User: The target is a response regulator domain-containing protein from Hyphomicrobiales.

Target sequence: MERPRINGASRTEISPDLSSRERECILWVARGKSSWDIGHILGISDNTVNFHIKNAMRKLEVSSRTVAAVKALNSGIIEL

Starting nanobody, numbered sequentially along the chain: QVQLVESGGGVVQAGGSLRLSCAASGSISGIRSMAWYRQAPGNVRRLVAAINTENGYINYEDSVRGRFTISRDNAENTVSLQMNSLKPEDTAIYYCNVTQYSPSGLSINESWGQGTQVTVSS

All structures and binding effects here are computed predictions, not measurements.

The binder's S107, in CDR3, rests against target E79. Is the S107->N variant predicted to lose affinity?

Reply: Yes, predicted affinity drops, so S107 stays. The variant has no reliable binding pose. Asparagine's larger amide may fit poorly beside target E79.

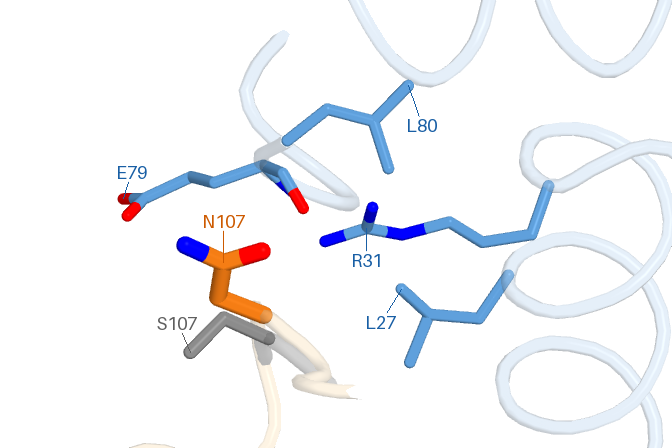
S107->N is shown near target L27, R31, E79 and L80, with the old side chain gray, the new one orange and target residues blue. Here and below, any dashes link polar atoms that lie close in one sampled model; some don't hold up in repeat predictions, and the text doesn't count them.

User: Binder I108, in CDR3, lies against target L27, W28 and R31, and its backbone hydrogen-bonds to R31. Does I108->V improve or worsen predicted binding?

Reply: It improves it, and this variant becomes the running best. Valine keeps the same contacts. It is still hydrophobic and branched but one carbon smaller, so it may settle more easily against this patch.

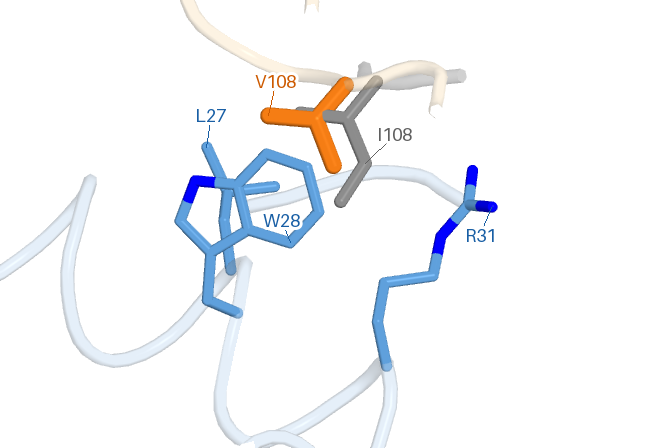
I108->V is shown with target L27, W28 and R31.

User: In the running best, CDR1's R32 only grazes target I41. Is the R32->P variant expected to bind more tightly or more loosely?

Reply: Much more loosely in the prediction, with no dependable pose, so R32 remains. Losing so faint a contact hardly explains that. Proline restricts the backbone and removes its NH, which may distort the loop.

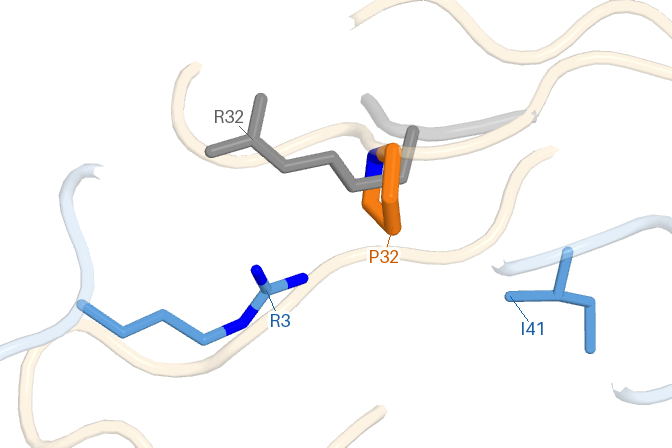
R32->P is shown with target R3 and I41.

User: Binder N52, in CDR2, hydrogen-bonds to the backbone of target I41 and L42 and sits against L42 and G43. Does the N52->D variant lose predicted affinity?

Reply: Yes, a great deal, and no convincing pose emerges. Aspartate has nearly the same shape but lacks the amide NH2. It probably presents a negative charge to backbone carbonyls that need a hydrogen-bond donor.

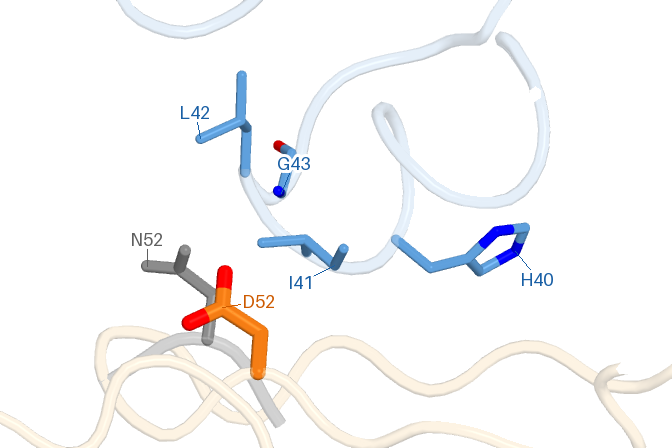
N52->D is shown with target H40, I41, L42 and G43.

User: With N52 still bonded to that target backbone, does N52->F improve or worsen modelled binding?

Reply: It worsens it sharply, leaving the pose uncertain. A phenyl ring cannot replace the amide's hydrogen bonds, and it may be too large for the space.

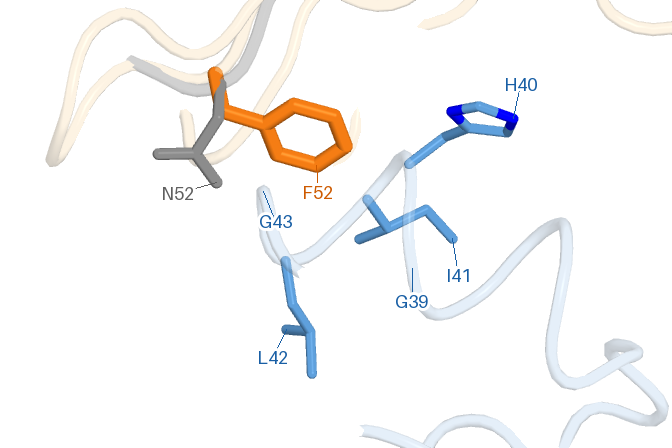
N52->F, laid onto the earlier design's pose, is shown with target G39, H40, I41, L42 and G43.

User: At the same position, facing target I41 to G43, is the N52->I variant predicted to bind more tightly or more loosely than the running best?

Reply: Far more loosely, again without a trustworthy pose, so N52 is kept. Isoleucine is much closer to asparagine in size, which suggests that the missing polar amide matters, beyond any crowding.

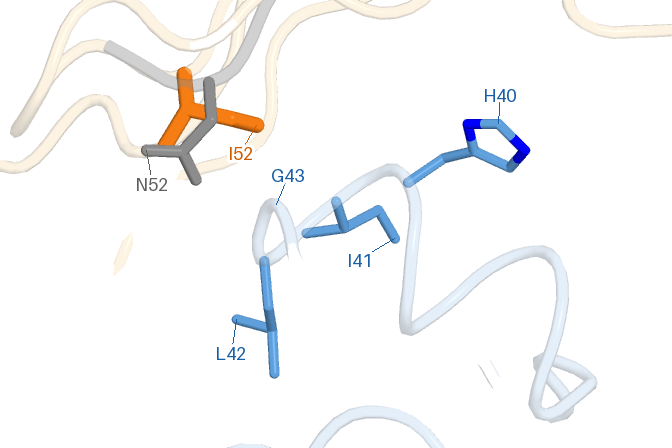
N52->I is shown with target H40, I41, L42 and G43.

User: Binder S33, in CDR1, nestles against target I41. Is the S33->V variant expected to lose affinity?

Reply: Yes, the expected loss is large, and the binder has no settled position on the target. Valine might seem a natural partner for isoleucine, but its branched side chain may need more room than serine occupies.

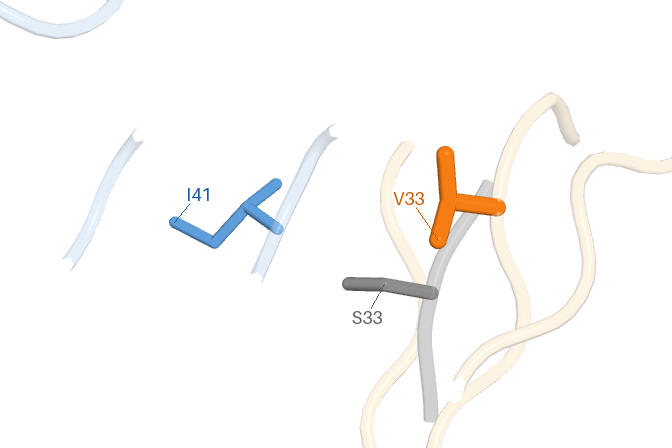
S33->V is shown with target I41.

User: Starting again from S33 against target I41, does S33->G improve or worsen predicted binding?

Reply: It worsens it, so serine stays. Glycine makes no consistent target contact. Binder T99 also loses touch with target I41, and binder N55 loses its hydrogen bond to the target G43 backbone. Serine's small side chain seems to help seat the surrounding loops.

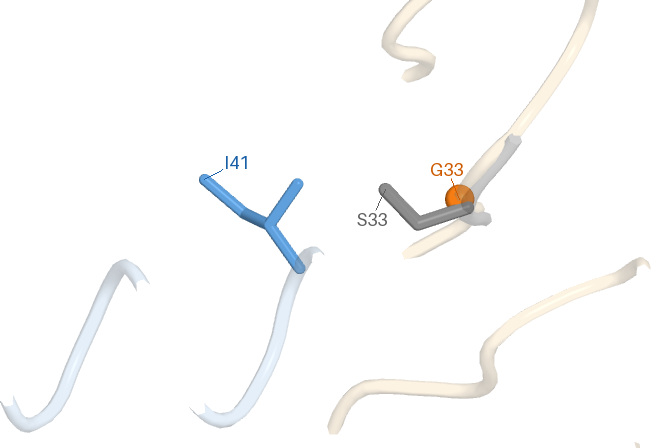
S33->G is shown with target I41.

User: Binder N55, in CDR2, hydrogen-bonds to the backbone of target G43. In the model, does the N55->Y variant bind more tightly or more loosely than the running best?

Reply: More loosely in the model, so it is set aside. Tyrosine gives up the hydrogen bond and merely brushes target R21. Its long ring probably cannot place a polar group where the short amide does.

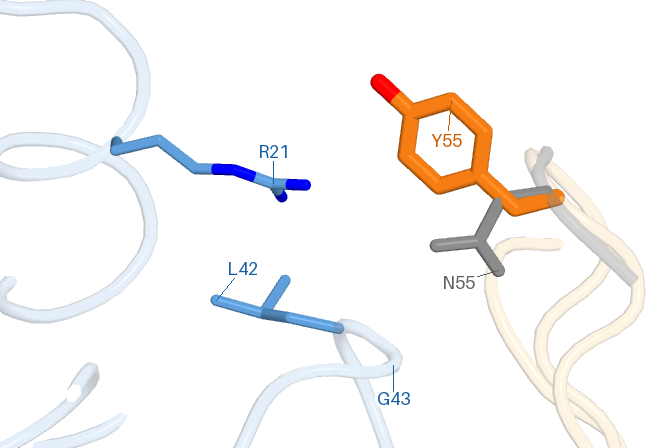
N55->Y is shown with target R21, L42 and G43.

User: Back at binder S33, beside target I41, does the S33->Y variant lose predicted affinity?

Reply: Yes, heavily, and no credible pose is found. Tyrosine retains a hydroxyl but carries it on a large ring, which likely crowds the approach to target I41.

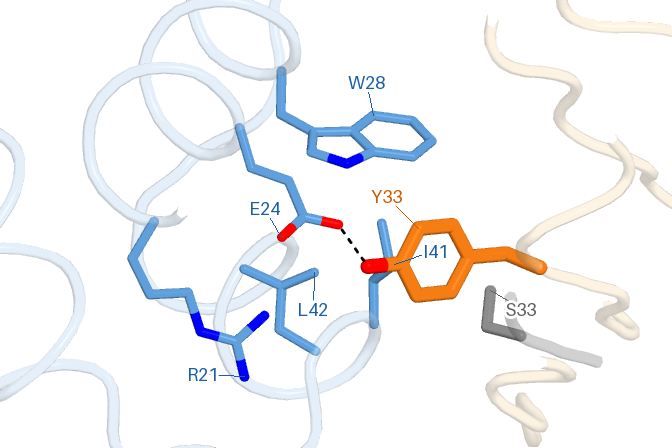
S33->Y is shown with target R21, E24, W28, I41 and L42.

User: Binder R32 still has only its faint contact with target I41. Does R32->Q improve or worsen computed binding?

Reply: It improves it, making this the running best, with V108 carried along. Glutamine hydrogen-bonds to target W28 and lies against both W28 and I41. A shorter, neutral side chain seems to suit this largely hydrophobic patch while still offering a polar partner. Binder V108 no longer leans on target R31, though their hydrogen bond remains.

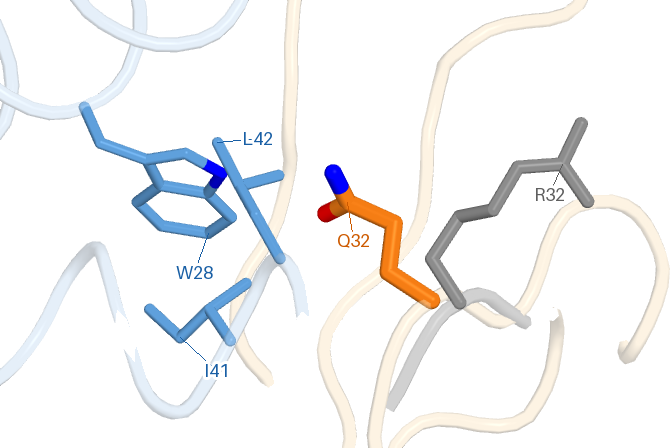
R32->Q is shown with target W28, I41 and L42.

User: Binder T99, in CDR3, also touches target W28 and I41. Is the T99->M variant predicted to bind more tightly or more loosely than the running best?

Reply: Much more loosely, so T99 stays. Methionine touches the same residues, so the contacts don't explain the predicted loss. Its longer, flexible chain may fit less neatly than compact threonine.

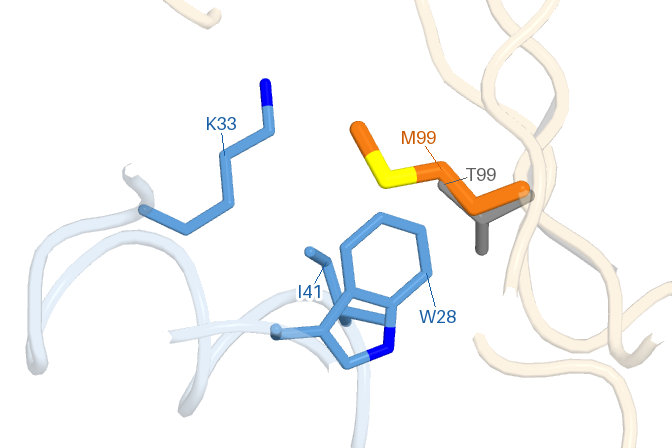
T99->M is shown with target W28, K33 and I41.

User: Binder V108 now rests on target L27 and W28, with its backbone bonded to R31. Is the V108->I variant expected to lose affinity?

Reply: Yes, by a wide margin, and valine is retained. This agrees with the earlier preference for the smaller residue. Isoleucine did have a pose in the starting design but has no reliable one alongside binder Q32, so its cost may depend on the other residues around target W28.

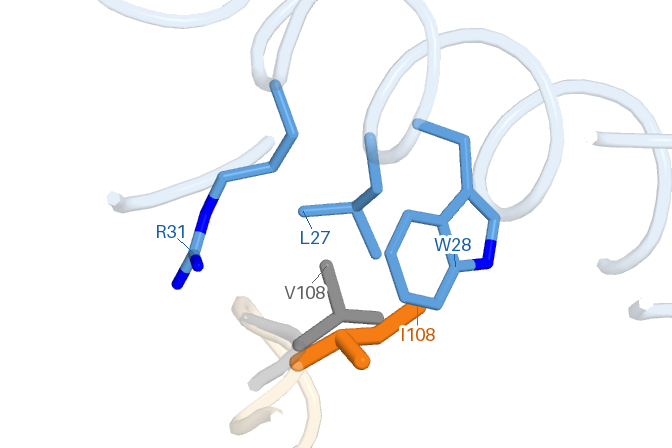
V108->I is shown with target L27, W28 and R31.

User: With Q32 in place, binder S33 still contacts target I41. Does S33->F improve or worsen predicted binding?

Reply: It worsens it greatly, with no clear pose. Together with valine and tyrosine, this points to a space too tight for larger side chains, while glycine suggests that some side chain is needed.

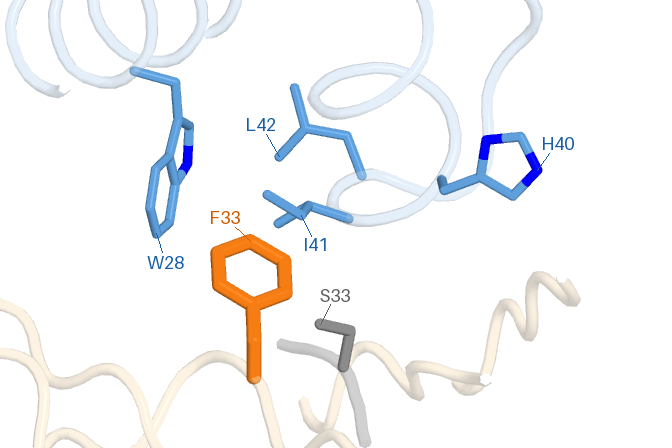
S33->F is shown with target W28, H40, I41 and L42.

User: Binder N52 hydrogen-bonds to the backbone of target I41 and L42 and touches G43. Is the N52->Y variant expected to bind more tightly or more loosely than the running best?

Reply: Far more loosely, and the predicted pose is unreliable. Tyrosine can donate a hydrogen bond, but its hydroxyl probably sits too far out to stand in for the amide. Asparagine stays.

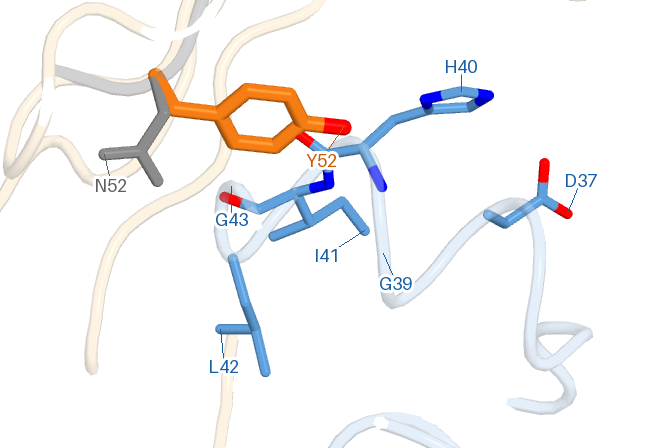
N52->Y, laid onto the earlier design's pose, is shown with target D37, G39, H40, I41, L42 and G43.

User: In the running best, CDR3's Y101 lies against target E24 and hydrogen-bonds to it. Does the Y101->Q variant lose predicted affinity?

Reply: No, it gains predicted affinity and becomes the running best, keeping Q32 and V108. Glutamine only skims target E24 and L27, so the contacts don't account for the gain. Removing the bulky ring may let the rest of the loop sit more comfortably.

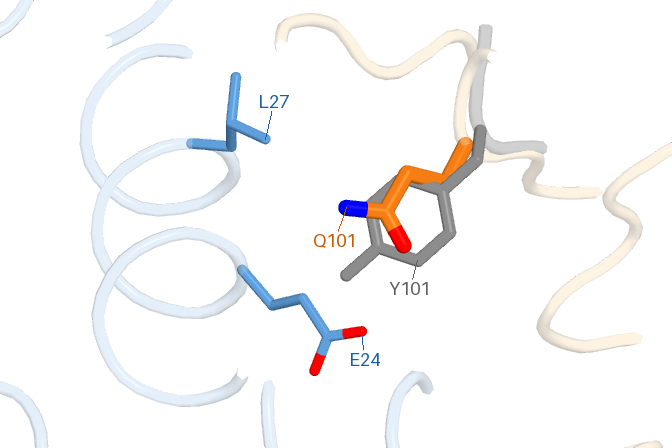
Y101->Q is shown with target E24 and L27.

User: Binder Y57, in CDR2, covers target G43. Does Y57->W improve or worsen modelled binding?

Reply: Neither; it looks neutral, and Y57 remains. Tryptophan touches target G43 and I44, and binder E54 gains a salt bridge to target R21, without a clear net benefit. Either flat ring can probably lie over the glycine.

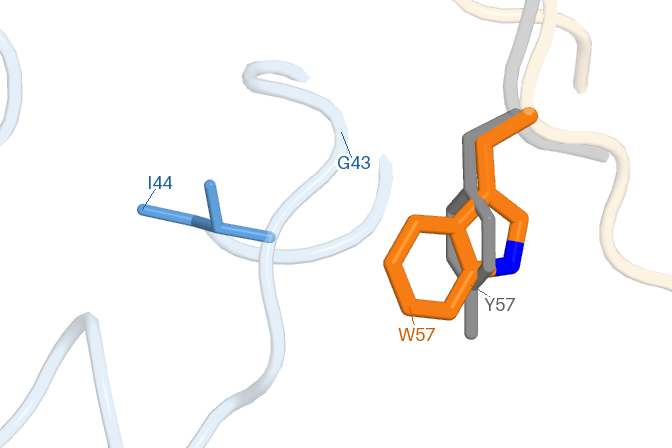
Y57->W is shown with target G43 and I44.

User: Binder E110, in CDR3, touches target W28 and forms a salt bridge with target K33. Is the E110->D variant predicted to bind more tightly or more loosely than the running best?

Reply: More loosely, so E110 is kept. Aspartate preserves both interactions, leaving the predicted loss without an obvious cause. Being one carbon shorter, it may reach the lysine with less favorable geometry.

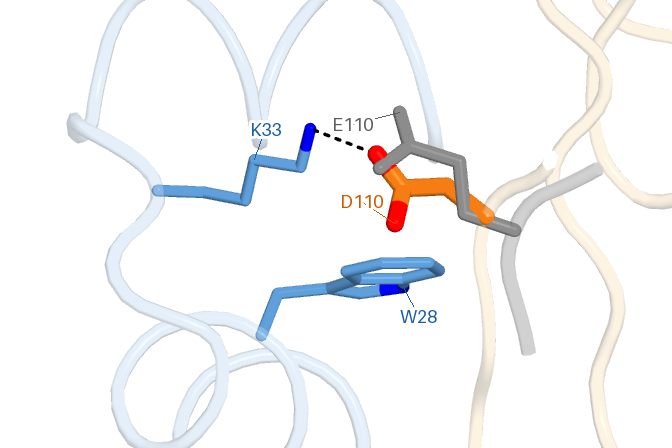
E110->D is shown with target W28 and K33.

User: Which design comes out best overall?

Reply: The one combining I108->V, R32->Q and Y101->Q. It is predicted to bind far better than the starting nanobody, and its interface is modelled with confidence.

Final sequence: QVQLVESGGGVVQAGGSLRLSCAASGSISGIQSMAWYRQAPGNVRRLVAAINTENGYINYEDSVRGRFTISRDNAENTVSLQMNSLKPEDTAIYYCNVTQQSPSGLSVNESWGQGTQVTVSS

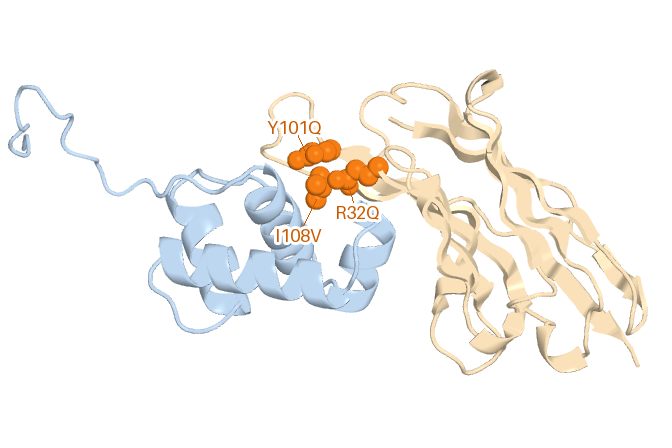
The whole final complex is shown with the target pale blue, the binder pale orange and the side chains that differ from the start as orange spheres.

User: What does this target want from a binder?

Reply: The predictions favor compact side chains around target L27, W28 and I41. On the binder, that means glutamine at 32 to hydrogen-bond to W28, serine at 33, threonine at 99 and valine at 108. Glutamine is also preferred to tyrosine at 101, despite little direct contact.

Along the target backbone from I41 to G43, they favor short, neutral amides at binder 52 and 55, with either tyrosine or tryptophan at 57. In CDR3, they prefer serine at 107 beside target E79 and glutamate at 110 to reach target K33. Binder L47 and N59 against target H40, and L106 against target E79, also contribute contacts, though no variant tests them.

They disfavor proline at binder 32, glycine or larger residues at 33, acidic, hydrophobic or aromatic replacements at 52, tyrosine at 55, extra bulk at 99, 107 or 108, and a shorter acid at 110.